# A three-helix minibinder on the helical face of an ACB domain

The surface this minibinder covers is mostly helical: a stretch of aliphatic and aromatic side chains, flanked by charged residues and running out to an edge rich in asparagine and glutamine. It belongs to an ACB domain-containing protein from Bacteroidota.

Target sequence: MKKDLNTKFEEAYKMASETTEKLPPDIMLQFYAYYKQATRGNDYEQPSGGIELRNAFKLNAWFQLNHLSEEEAKKHYIKLVNKYLKPNTSN

Starting binder, 67 residues: MDPFDSQFSRLIDSLQENGDTREIKRLLRRAISSSERKLRNPDALSKEQREAAEENLRELQELLRQQ

A model of the two together, with the target as the first chain:
Amino acid sequence: MKKDLNTKFEEAYKMASETTEKLPPDIMLQFYAYYKQATRGNDYEQPSGGIELRNAFKLNAWFQLNHLSEEEAKKHYIKLVNKYLKPNTSN
Amino acid sequence: MDPFDSQFSRLIDSLQENGDTREIKRLLRRAISSSERKLRNPDALSKEQREAAEENLRELQELLRQQ
Repeated sequence: MKKDLNTKFEEAYKMASETTEKLPPDIMLQFYAYYKQATRGNDYEQPSGGIELRNAFKLNAWFQLNHLSEEEAKKHYIKLVNKYLKPNTSN
Repeated sequence: MDPFDSQFSRLIDSLQENGDTREIKRLLRRAISSSERKLRNPDALSKEQREAAEENLRELQELLRQQ
């Protein structure tokens, strides 16, 4: 009952790390973006090595969340895990 | 690192290797549209973030042209 947000976030990350779900690319990008916002905020790092499609998508998705605090992003990440990866729905 | 980071990257690399541009174009058009909407809002990004986002938008547009 009294778990703090960081503990809930870490548990959600662990659940995501253990999943075998195949998700659409748009949803994968949401997981990536909320995780980066939750752990790095607006501290964007440009990947080296020129223009790569996967990196362009990831950076774009992260930019979309610039208005969220790290705490808000953790809450959204937890919601994503609960919505798409909740183990007690159909495991 | 988020586990879907790697999964997304592998999917995109596979689509590129197979020449399957339809899904790549769809994703690129959505990213470009979202970026254009955000850049039209003067309060959406700081000056530094705006410059980075504009560079990212140019990258997305070039990638779409190459498809």

All structures here are predicted, and every change in binding is a computational model's judgment of them, with nothing measured.

The binder's first helix lays Phe4, Phe8 and Ile12 across a hydrophobic patch that includes target Met28, Phe31, Leu53 and Phe57. Its second helix covers more of that patch and reaches the polar edge at target Asn60, Gln64 and Asn66. The third runs back from target Phe63 toward Ile51. Each candidate makes one mutation in the best design so far.

## Around target Asn60 and Phe63

S34Q, in the binder's second helix, leaves predicted affinity about where it was. The serine only grazes target Gln64, and the longer glutamine does no more than brush Asn60 and Gln64. The extra reach finds no firm partner, and Ser34 stays.

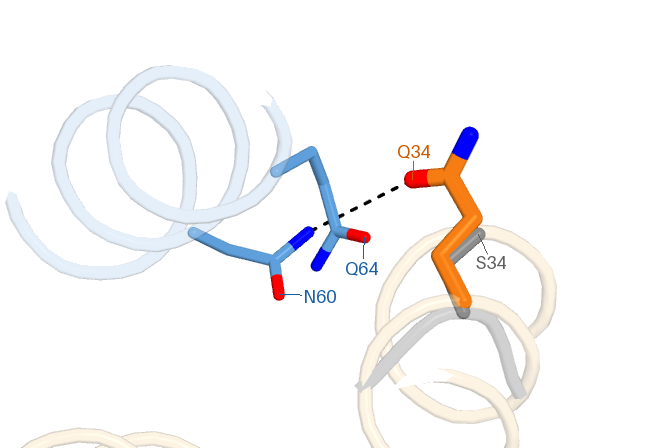
S34Q beside target Asn60 and Gln64, with the old side chain in gray, the new one in orange and target residues in blue. These views use one predicted model apiece and draw its polar contacts as dashes; the text counts only contacts that most of the models share.

A52M, in the third helix, comes out ahead in the prediction. Alanine has no steady contact with the target, whereas methionine reaches target Tyr44, Leu59 and Phe63. A long, flexible, nonpolar side chain adapts well to such a cluster, and the gain probably comes from covering hydrophobic surface that alanine cannot reach. Met52 is carried forward.

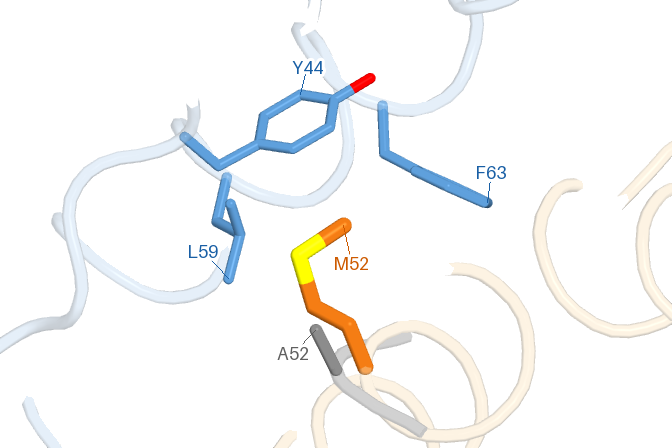
A52M with target Tyr44, Leu59 and Phe63.

A31L, in the second helix, is predicted to be tolerated, without benefit. Alanine sits against target Asn60 and hydrogen-bonds to it through the backbone. Leucine touches target Phe57, Asn60 and Ala61 but loses that bond, while binder Ser35 switches its hydrogen bond from Asn60 to Gln64. Added packing may be offset by disturbed polar contacts. Ala31 is kept.

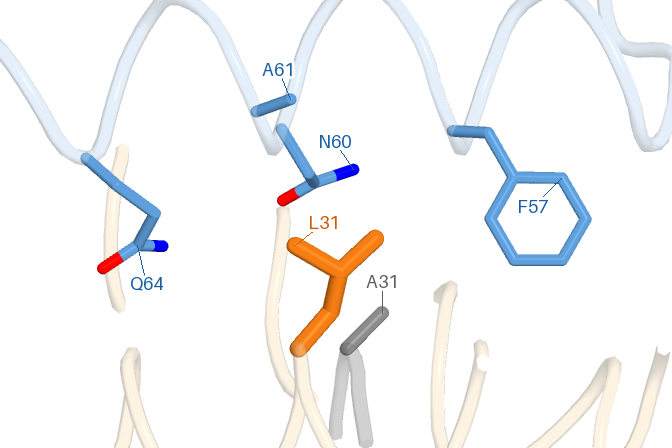
A31L with target Phe57, Asn60, Ala61 and Gln64.

With N56F, in the third helix, the candidate comes out level in the prediction. The asparagine lies against target Leu59 and hydrogen-bonds to Asn60 and the backbone of Ala56. Phenylalanine exchanges those bonds for nonpolar contact with Leu59 and Phe63, and binder Met52 loses touch with Leu59. It looks like an even trade, and it is not adopted.

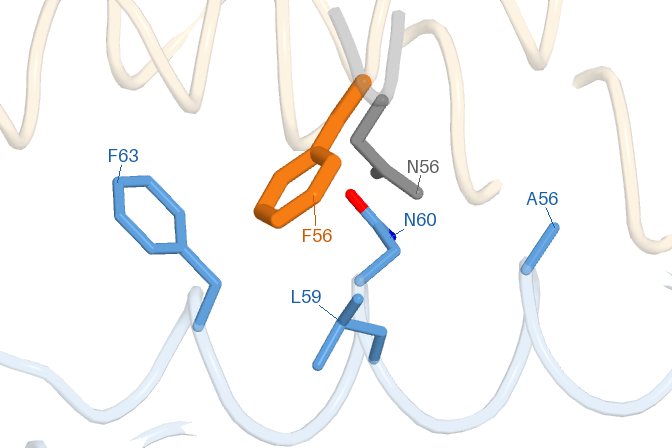
N56F among target Ala56, Leu59, Asn60 and Phe63.

## Along the first helix

D13Y makes no appreciable difference to predicted binding. The binder's aspartate forms a salt bridge with target Arg54, which the tyrosine merely skims, and binder Asp2 also loses its hydrogen bond to target Tyr77. The contacts do not explain why these losses cost so little. Asp13 remains.

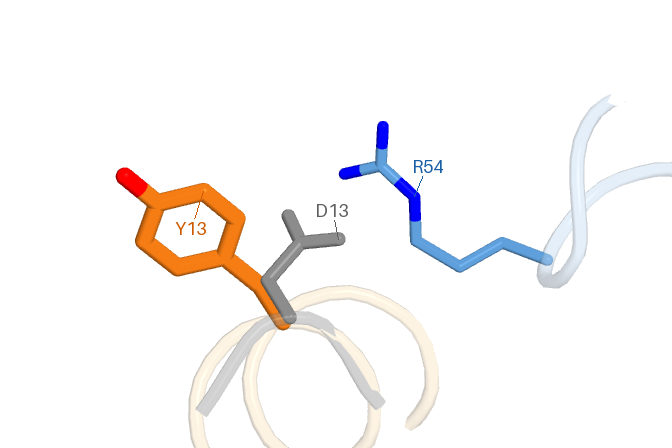
D13Y next to target Arg54.

F4Y gives an equally good predicted binder. The phenylalanine nestles among target Thr19, Leu23, Met28, Phe31 and Leu85. Tyrosine keeps all but Leu85 and adds a hydrogen bond to the backbone of target Glu21. The ring seems to do the work in either case, with the new bond perhaps just repaying the cost of taking a hydroxyl out of water. The design keeps Phe4.

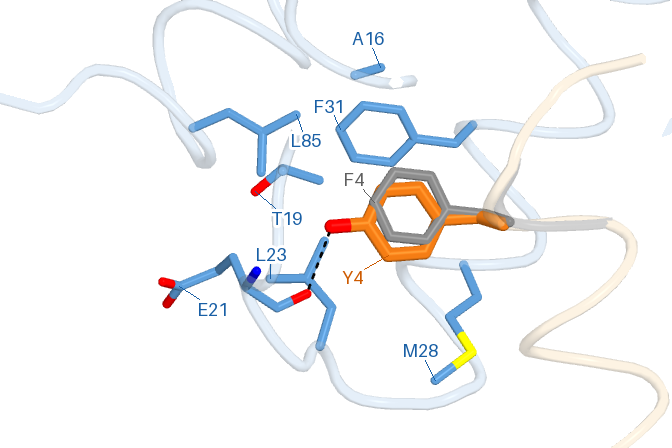
F4Y surrounded by target Thr19, Glu21, Leu23, Met28, Phe31 and Leu85.

## Beside target Ile51 and Leu53

E59K reverses a charge on the third helix, and predicted affinity holds steady. The glutamate rests against target Ile51, while the lysine lies against Glu52. Despite the opposite charges, no salt bridge appears, which may be why nothing is gained. The mutation is left behind.

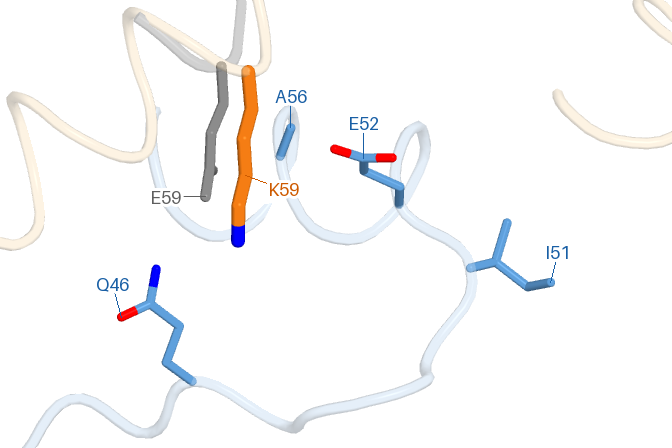
E59K with target Gln46, Ile51, Glu52 and Ala56.

The candidate with I24A, in the second helix, is predicted to bind more weakly. Isoleucine presses against target Leu53; alanine loses that contact and makes only a glancing one with Phe57. Farther along, binder Ser35 loses its hydrogen bond to target Asn60. Removing the branched side chain probably loosens the hydrophobic packing and may alter how the helix sits, so Ile24 stays.

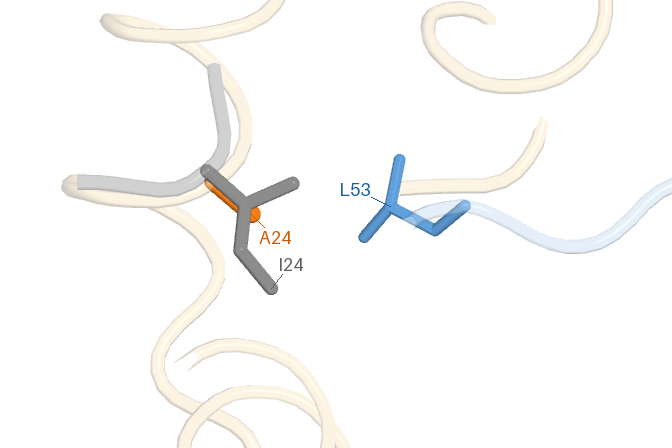
I24A beside target Leu53.

## The polar edge and its neighbors

S35N, in the second helix, is predicted to be advantageous. Serine hydrogen-bonds to target Asn60, whereas asparagine, with a longer reach and an amide that both donates and accepts, bonds to Asn60 and Gln64. Binder Ser34 gains hydrogen bonds to the same residues, although Ala31 gives up its contacts with Asn60. The richer polar network is the likely source of the gain. Asn35 joins Met52 in the best design so far.

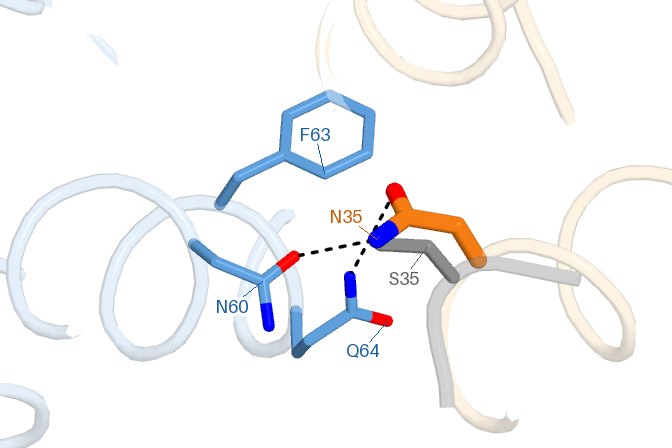
S35N with target Asn60, Phe63 and Gln64.

E48K, in the third helix, is neutral in the prediction. Neither glutamate nor lysine makes lasting contact with the target, so the charge reversal presumably has little to act on. Glu48 is retained.

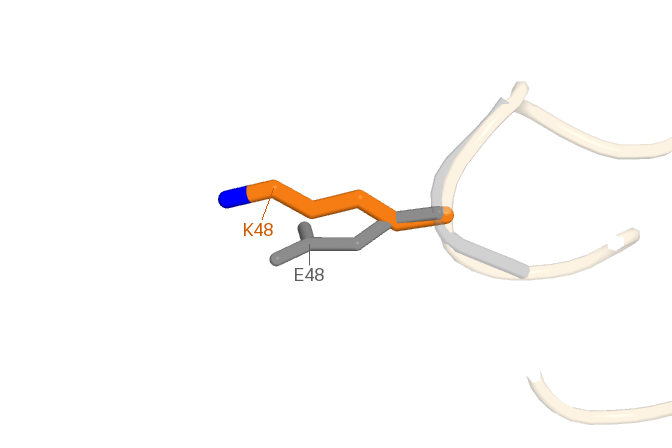
E48K, with no target residue near enough to be drawn.

With K38F, in the second helix, predicted affinity falls sharply. Lysine lies along target Gln64 and hydrogen-bonds to its backbone and to Asn66. Phenylalanine contacts Phe63, Gln64 and Asn66, but its ring cannot replace those bonds. Binder Asn35 also loses its bonds to target Asn60 and Gln64, and Ser34 its bond to Gln64. Lys38 therefore appears to support the surrounding polar network, and it stays.

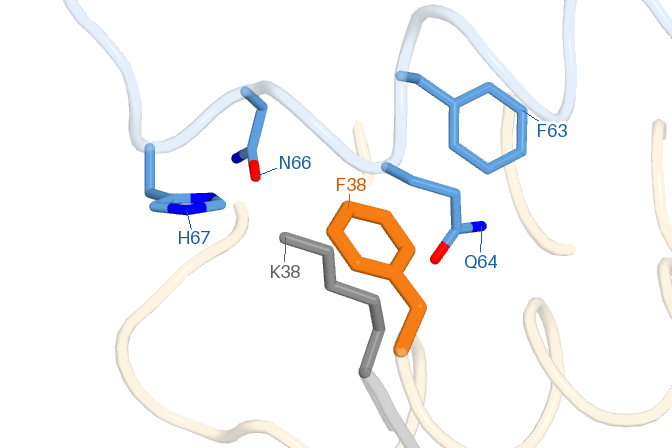
K38F with target Phe63, Gln64, Asn66 and His67.

N56L, in the third helix, comes out neither ahead nor behind in the prediction. With Asn35 present, binder Asn56 only lightly touches target Leu59, Asn60 and Phe63. Leucine sits more firmly against Leu59 and Phe63, but Asn35 loses its bond to target Gln64. As with phenylalanine here, nonpolar contact seems to come at a cost elsewhere, and the design is unchanged.

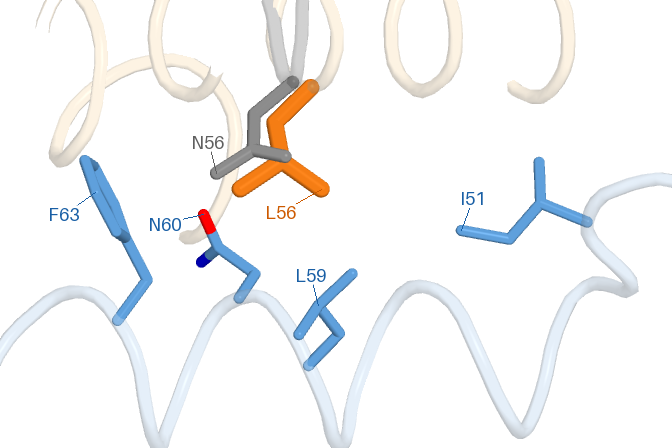
N56L among target Ile51, Leu59, Asn60 and Phe63.

S34Q, now made alongside Asn35 and Met52, again has little effect on predicted binding. In this setting the serine hydrogen-bonds to target Asn60 and Gln64. Glutamine keeps the Asn60 bond and still touches Gln64 without bonding to it, which suggests that this particular bond is dispensable. Ser34 is kept.

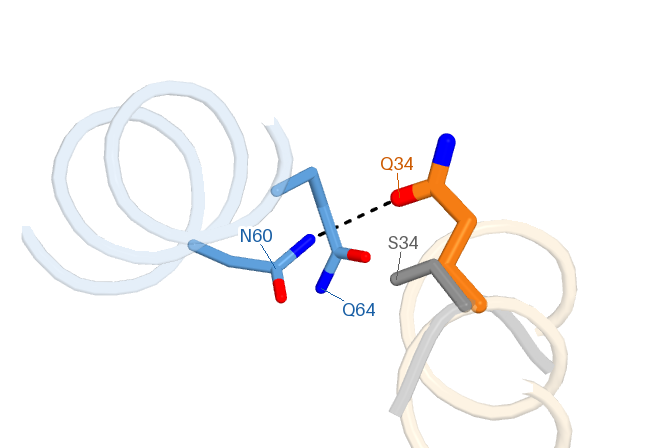
S34Q in the Asn35-containing design, with target Asn60 and Gln64.

## Around the hydrophobic patch

D2M, in the binder's N-terminal loop, is predicted to bind about as tightly as the best design so far. Aspartate touches target Phe31 and Tyr35 and hydrogen-bonds to Tyr77. Methionine instead lies along target Tyr32, Tyr35 and Lys36, while binder Gln7 gains a bond to the backbone of target Leu23. The gains and losses apparently balance, and Asp2 remains.

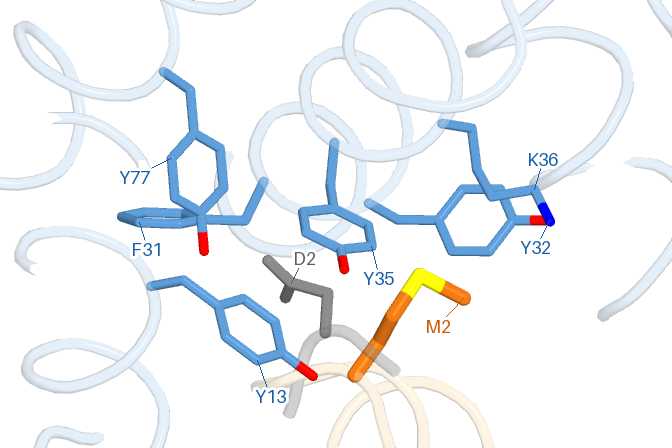
D2M with target Tyr13, Phe31, Tyr32, Tyr35, Lys36 and Tyr77.

Predicted affinity hardly moves with L60F, in the third helix. Leucine contacts target Asn60, and the larger ring extends to Ala56 and Phe57 as well. Meanwhile binder Leu28 loses contact with target Leu53, and binder Leu63 with target Ile51. The bulk may be accommodated at its neighbors' expense, and it is not carried forward.

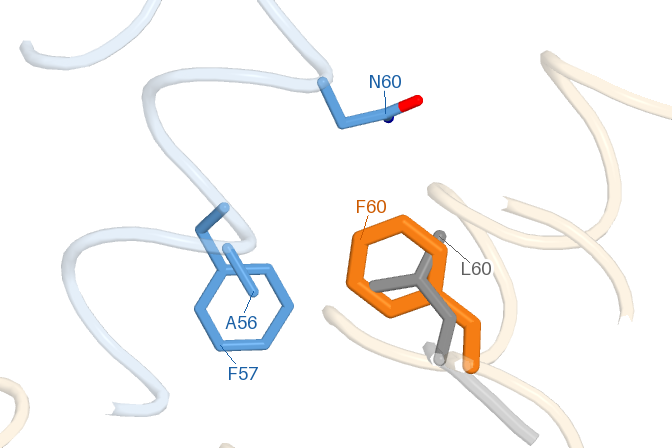
L60F against target Ala56, Phe57 and Asn60.

D13W, in the first helix, also ties in the prediction. Aspartate lies against target Arg54 and pairs with its charge, whereas tryptophan scarcely reaches it. Taken with the tyrosine result, this suggests that the salt bridge adds little net affinity in the model and that neither ring finds useful stacking on the arginine. Asp13 stays.

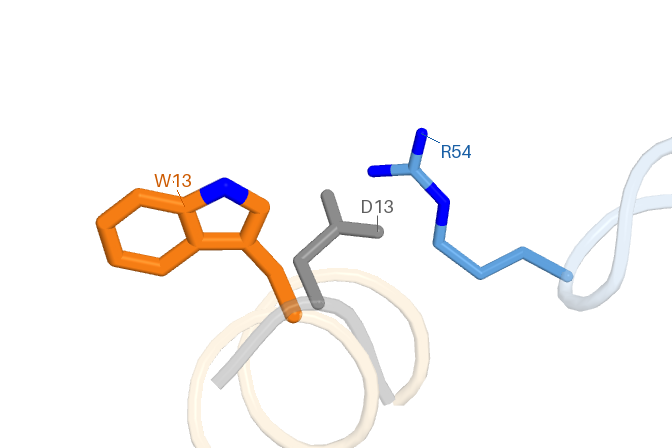
D13W next to target Arg54.

## The whole interface

The best design overall carries A52M and S35N. It is a far better predicted binder than the starting design, and its interface is modelled with confidence.

Final sequence: MDPFDSQFSRLIDSLQENGDTREIKRLLRRAISSNERKLRNPDALSKEQREMAEENLRELQELLRQQ

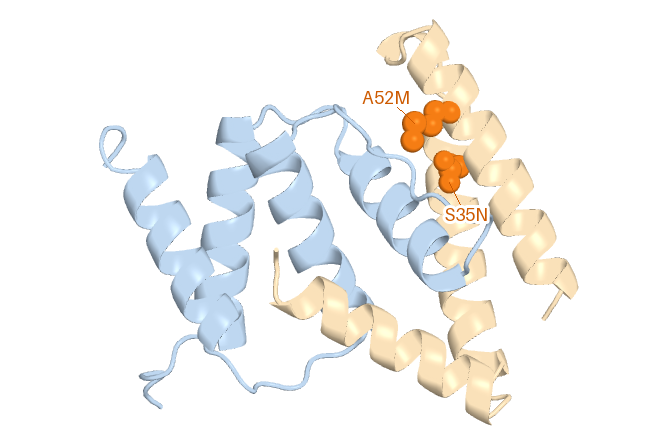
The final complex, with the target in pale blue, the binder in pale orange and the side chains introduced by S35N and A52M as orange spheres.

The predictions favor a binder that covers the target's hydrophobic patch with substantial nonpolar side chains. Binder Phe4, Phe8, Ile12, Ile24, Leu27 and Leu28 provide that cover, though only positions 4 and 24 are tested: the first accepts phenylalanine or tyrosine, and the second favors isoleucine over alanine against target Leu53. A long nonpolar side chain at position 52, here methionine, extends the cover to target Tyr44, Leu59 and Phe63. Salt bridges from binder Asp5 to target Lys58, and from binder Arg26 and Arg30 to target Asp26, persist but are untested.

At target Asn60, Gln64 and Asn66, the predictions favor hydrogen-bonding partners of suitable reach, especially binder Asn35 and Lys38. They give no reward for the extra bulk tried at binder positions 2, 13, 31, 34, 56 and 60, or for charge reversal at 48 and 59. The changes they argue against are trimming Ile24 to alanine and, above all, exchanging the hydrogen bonds of Lys38 for a phenylalanine ring.